The starting design is a 125-residue nanobody (VHH) that rests all three of its CDR loops on strands and loops of the target, a mannose-6-phosphate isomerase type II C-terminal domain-containing protein from unclassified Pelagibacteraceae.

Target sequence: MSKLVKRPWGTYTVLAKSKDFLLKKITVLPEGVLSYQSHNYRSEHWIIIEGKATVIINNRTYYKSENENIFIPKKAKHRVINESAKKKLVIIEVQTGTKFLESDIKRYSDIYGRNN

Starting nanobody: EVQLVESGGRLVRTGGSLRLSCAASGYNANLLGSGWFRQAPGKEREVVAAIRLTLGRTWYADSVKGRFTISRDNAKNTVYLQMNSLKPEDTAVYYCARAMHLSRRVLGPSNFDYWGQGTQVTVSS

Predicted structure:
Amino acid sequence: MSKLVKRPWGTYTVLAKSKDFLLKKITVLPEGVLSYQSHNYRSEHWIIIEGKATVIINNRTYYKSENENIFIPKKAKHRVINESAKKKLVIIEVQTGTKFLESDIKRYSDIYGRNN
Amino acid sequence: EVQLVESGGRLVRTGGSLRLSCAASGYNANLLGSGWFRQAPGKEREVVAAIRLTLGRTWYADSVKGRFTISRDNAKNTVYLQMNSLKPEDTAVYYCARAMHLSRRVLGPSNFDYWGQGTQVTVSS
């Protein structure tokens, strides 16, 4: 099993990886806000496992509850926000496409100061 | 770029009520918070109330709890401050502001990215 990766907003673990996909478990702490970002070579499919997600895709806001899903196409600007003061948000993310590299991330804003 | 315009400030008597409006031009889904601040002459700008624009969670300064209500109309891109039971110490220029992120622990002026020009509220005895 892959190791837990910590970020200011929470954690993630890569659960499985192949040439055709990458599977992550993402845990977002209460009030956590991921960077607004895009990727050129991958799309992402998110399934909400626990909690409620506020998702921004290309300047539009979506609300997803437990057991709902959302698709993020290649090149779309997106972020997820956990607006709960108390409960964690857990997402299973399937990345699909041709490349699954951190160098493919373009960050447009990050409230934790990682890219700007 | 988002621009903010406050309206509704005027002279009112002690015990009176007043509603302020803050209309925003331009739309940025990443501006997750809005707030009202006030500044009396010779004093620092202080937060009065704040709201998360997405799901509507609110915060109030202790000095206005129970008297003031912040609300929003996302379809009109407008935030309101309903002020009841007004007191002379509420006299100030009121500013609305928008922020990329809103946390209960960080509600100072430096955490807000866009500001209006202010509207004067004067409460007489």

Numbering is sequential along each chain and follows no antibody scheme. In CDR1, Tyr27 and Ala29 meet the target's Asn59, while binder Asn30 and Leu32 lie against target strands. In CDR2, Arg52 and Arg57 form salt bridges with target Glu31, and binder Thr54 and Leu55 contact target Tyr63 and Glu83. From CDR3, His101 leans on target Val33 and Ile111.

All structures and outcomes here are computed predictions, with no experiment to confirm them. Each mutant is made from, and compared with, the best design so far, called the baseline.

## Mutant 1: R57W

Should the binder carry R57W, its predicted affinity for the target falls. Arg57 in CDR2 pairs with Glu31 on a target loop, and tryptophan has no charge to offer that carboxylate. The mutant cannot be placed confidently on the target, so the missing salt bridge is an inferred cause.

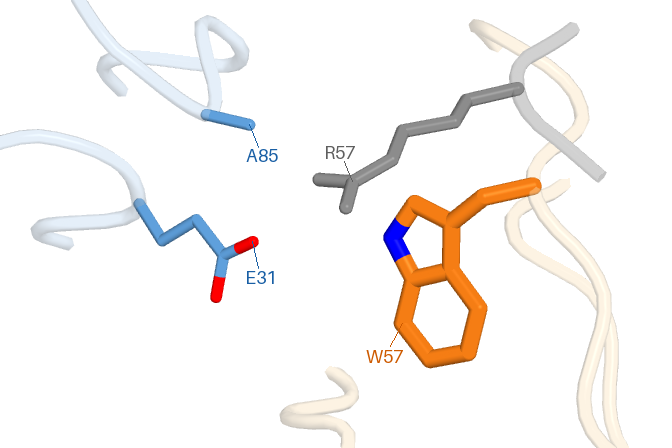
R57W beside target Glu31 and Ala85, with the old side chain gray, the new one orange and target residues blue. The close-ups each come from a single predicted structure, whose polar contacts are dashed; some don't hold up in repeat predictions, and the text doesn't count them.

## Mutant 2: R57T

As modelled, R57T renders the binder less sticky toward the target. Threonine is small and polar, yet it too leaves the binding position uncertain. With both a large and a small neutral residue losing here, arginine's charge and reach toward target Glu31 probably matter.

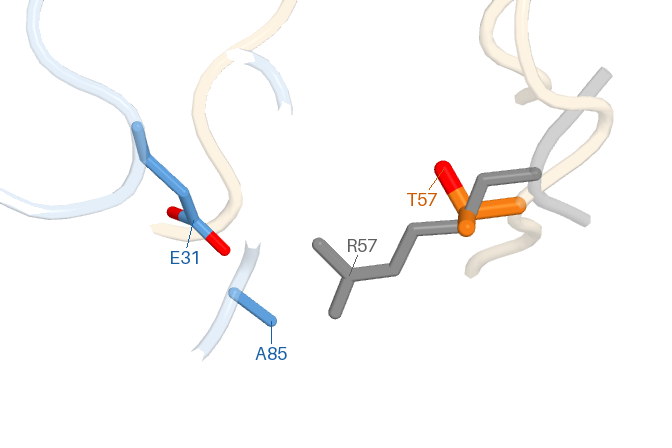
R57T beside target Glu31 and Ala85.

## Mutant 3: L55K

The short version for L55K: worse predicted binding. Leu55 in CDR2 nestles against target Tyr63 and Glu83. Lysine could in principle pair with the glutamate, but no reliable complex emerges, suggesting that a branched, nonpolar surface against the tyrosine ring is worth more.

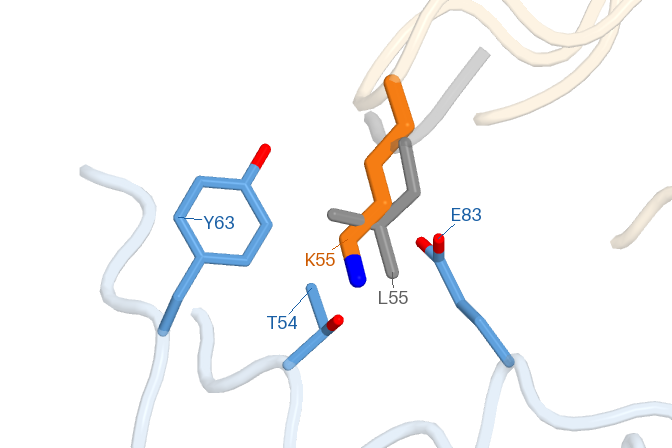
L55K with target Thr54, Tyr63 and Glu83.

## Mutant 4: N30G

Computed for N30G: weaker binding to the target. Asn30 in CDR1 rests on target Tyr36 and hydrogen-bonds to target Arg79. Glycine has no side chain for either job and may also loosen the loop, though the mutant's placement is too uncertain to confirm this.

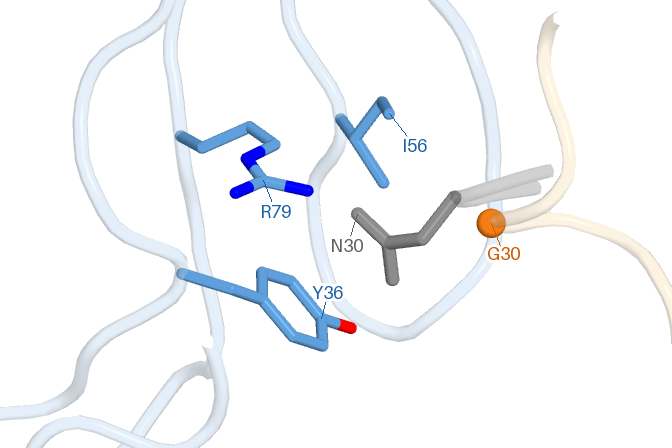
N30G laid onto the baseline's pose, with target Tyr36, Ile56 and Arg79.

## Mutant 5: A29W

Should the binder carry A29W, its affinity is expected to drop. Ala29 in CDR1 tucks against target Ile56 and Asn59, with its backbone hydrogen-bonded to the latter. The mutant has no dependable fit, plausibly because an indole ring needs more room than this close approach allows.

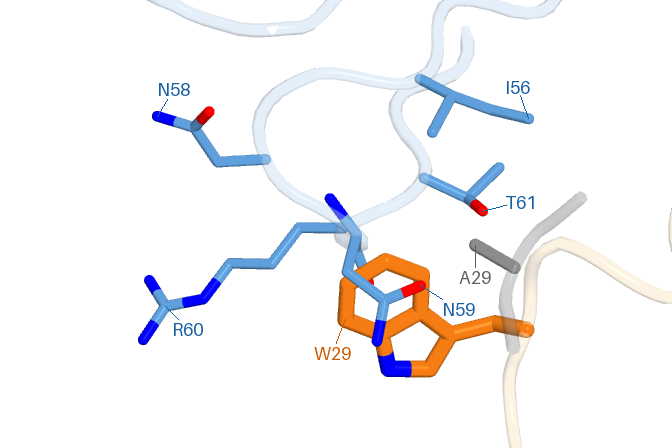
A29W laid onto the baseline's pose, with target Ile56, Asn58, Asn59, Arg60 and Thr61.

## Mutant 6: A29L

In the prediction, A29L makes the binder less sticky. Leucine keeps alanine's nonpolar character, which ought to suit target Ile56, but again the complex is poorly defined. Size looks like the problem it shares with tryptophan.

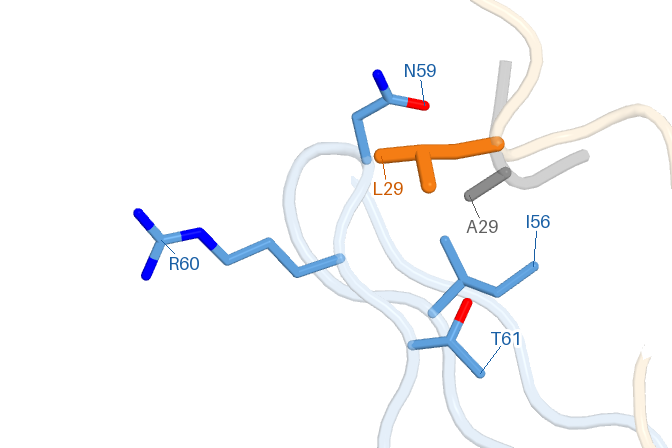
A29L laid onto the baseline's pose, with target Ile56, Asn59, Arg60 and Thr61.

## Mutant 7: T54K

In brief, T54K is predicted to worsen binding. The binder's Thr54, in CDR2, lies against target Tyr63, hydrogen-bonds to it through its own backbone, and also hydrogen-bonds to target Glu83. Lysine's contacts cannot be assigned with confidence, but its long chain probably cannot reproduce that compact arrangement.

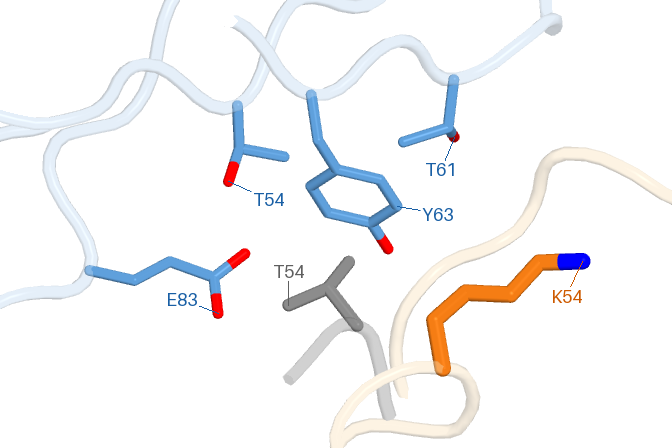
Binder change T54K with target Thr54, Thr61, Tyr63 and Glu83.

## Mutant 8: N28S

The computed result for N28S is weaker binding. Asn28 in CDR1 only grazes target Asn59, and the serine mutant gives no trustworthy placement, so contacts do not explain the loss. The starting design remains the baseline.

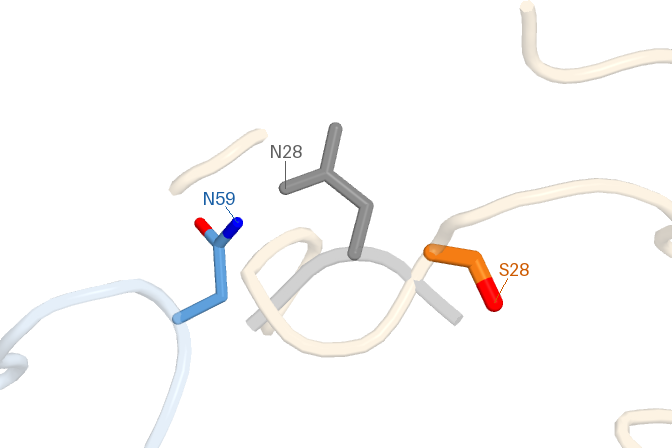
N28S beside target Asn59.

## Mutant 9: N28D

Should the binder carry N28D, its predicted affinity rises. Aspartate brushes target Asn59 as lightly as asparagine does, while over in CDR2 the binder's Thr54 gains packing against target Glu83. Adding a negative charge to nearly the same shape may adjust the loop or its electrostatics, but the local contacts offer no explanation. N28D joins the baseline.

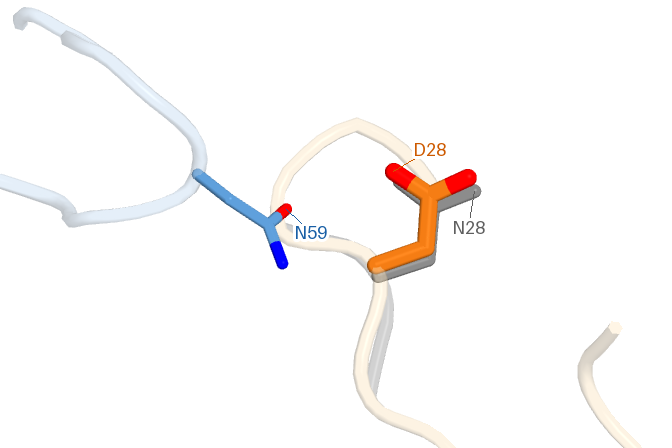
N28D beside target Asn59.

## Mutant 10: A29Y

As modelled, A29Y leaves the binder far less sticky toward the target. Alanine's close fit against target Ile56 and Asn59 gives way to an uncertain complex. Like tryptophan and leucine, tyrosine seems too large for this spot.

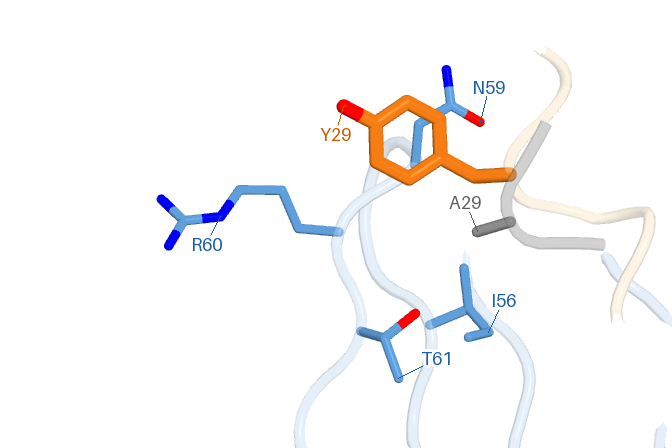
A29Y with target Ile56, Asn59, Arg60 and Thr61.

## Mutant 11: N30Y

The short version for N30Y: much worse predicted binding. A ring could conceivably stack on target Tyr36 or Arg79, but the mutant finds no convincing seat. Taken with the glycine result, this suggests that asparagine supplies a suitable size together with a well-placed hydrogen bond.

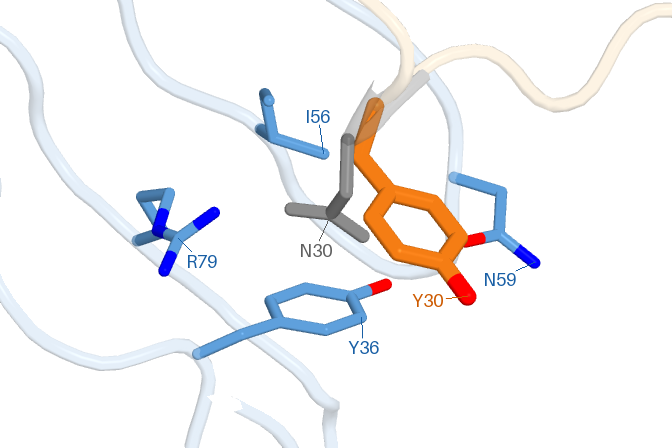
N30Y with target Tyr36, Ile56, Asn59 and Arg79.

## Mutant 12: L32Y

Computed for L32Y: tighter binding to the target. Both residues at this CDR1 position press on target Ile81, and the broad ring may cover that nonpolar strand residue better.

Elsewhere, binder Arg52 gains a hydrogen bond to the backbone of target Glu83 as binder Arg57 loses its own. Binder Thr54 stops packing against that glutamate, and binder His101 picks up packing on target Val33, a contact also seen in the starting design. The benefit may come partly from this wider resettling. L32Y is carried forward with N28D.

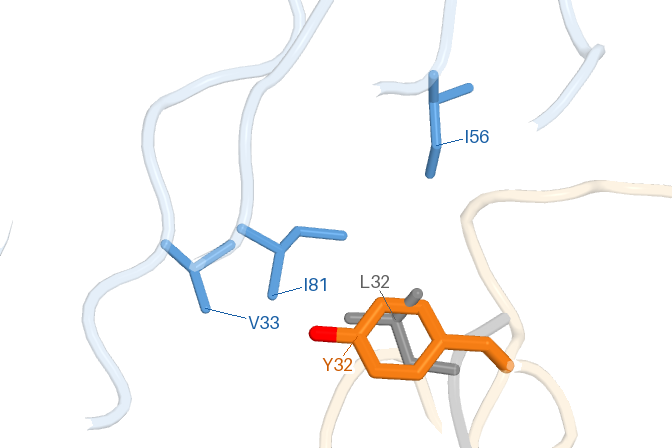
L32Y with target Val33, Ile56 and Ile81.

## Mutant 13: Y27S

With Y27S, the binder's predicted affinity falls. Tyr27 in CDR1 lies against target Asn59 and hydrogen-bonds to it through the binder backbone, whereas serine hardly reaches it. The lesson appears to be that a side chain can hold its own backbone in position to bond.

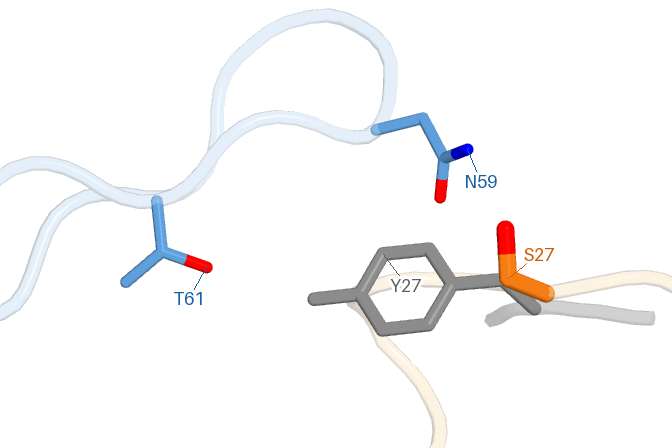
Y27S beside target Asn59 and Thr61.

## Mutant 14: Y27H

In the prediction, Y27H renders the binder about as sticky as before. Histidine keeps the backbone hydrogen bond to target Asn59 and trades tyrosine's packing for a hydrogen bond to that residue's backbone. The exchange seems roughly even, and the baseline keeps Tyr27.

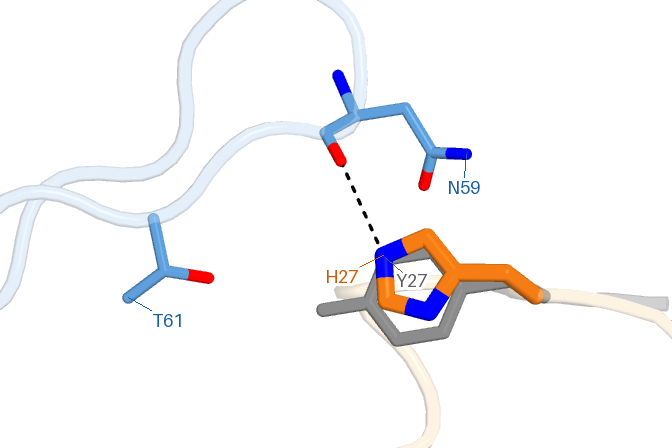
Y27H beside target Asn59 and Thr61.

## Mutant 15: D28H

In brief, D28H is predicted to make binding far worse. Binder Asp28 merely skims target Asn59, and the histidine mutant cannot be positioned reliably, so contacts do not account for so large a drop. Lost negative charge and added bulk are both possible causes.

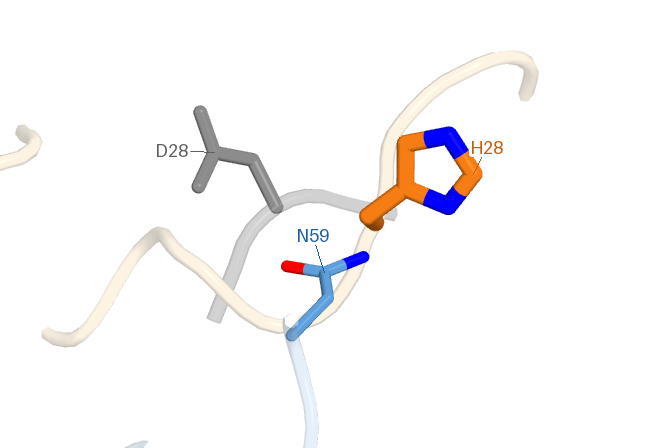
D28H laid onto the baseline's pose, beside target Asn59.

## Mutant 16: L102V

The computed result for L102V is tighter binding. Neither leucine nor valine at this CDR3 position touches the target consistently. However, binder Tyr32 gains packing against target Ile56, while binder His101 loses its packing on target Ile111. The effect is presumably indirect, with the smaller side chain letting the loops settle differently. L102V is kept.

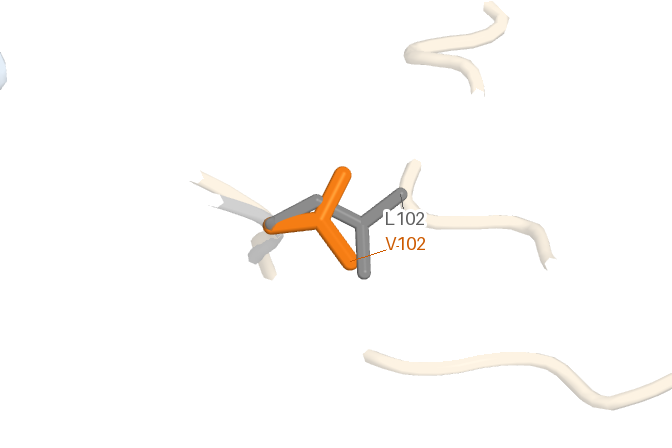
L102V, with no target residue close enough to be drawn.

## The final design and what the target wants

The best design overall combines N28D, L32Y and L102V. Its predicted binding is far better than that of the start, and its modelled interface is moderately confident.

Final sequence: EVQLVESGGRLVRTGGSLRLSCAASGYDANLYGSGWFRQAPGKEREVVAAIRLTLGRTWYADSVKGRFTISRDNAKNTVYLQMNSLKPEDTAVYYCARAMHVSRRVLGPSNFDYWGQGTQVTVSS

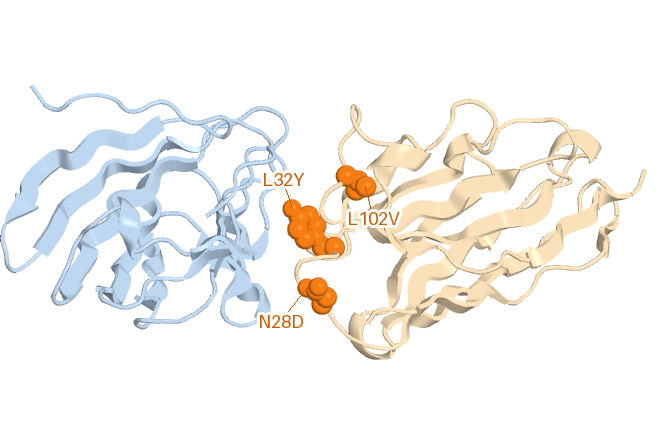
The whole final complex, with the target pale blue, the binder pale orange and the side chains that differ from the start as orange spheres.

In CDR1, the predictions favor a ring at position 27, either tyrosine or histidine, beside target Asn59, and a small alanine at 29 against target Ile56 and Asn59. They prefer asparagine at 30 for target Tyr36 and Arg79, and tyrosine at 32 to span target Ile56 and Ile81.

In CDR2, they favor positive charge facing the target's acidic loop residues: binder Arg57 pairs with target Glu31, and binder Arg52, which no mutant tests, with both Glu31 and Glu83. A compact, hydrogen-bonding threonine at 54 and a nonpolar leucine at 55 suit the surface around target Tyr63. In CDR3, the untested Met100 rests on target Arg79 and Ile111, and the untested His101 on target Val33. Aspartate at binder position 28 and valine at 102 are preferred despite little or no direct contact, so residues bordering the interface deserve attention too.

On the binder, the predictions argue against bulk at 29, glycine or tyrosine at 30, serine at 27, serine or histidine at 28, lysine at 54 or 55, and giving up the charge at 57.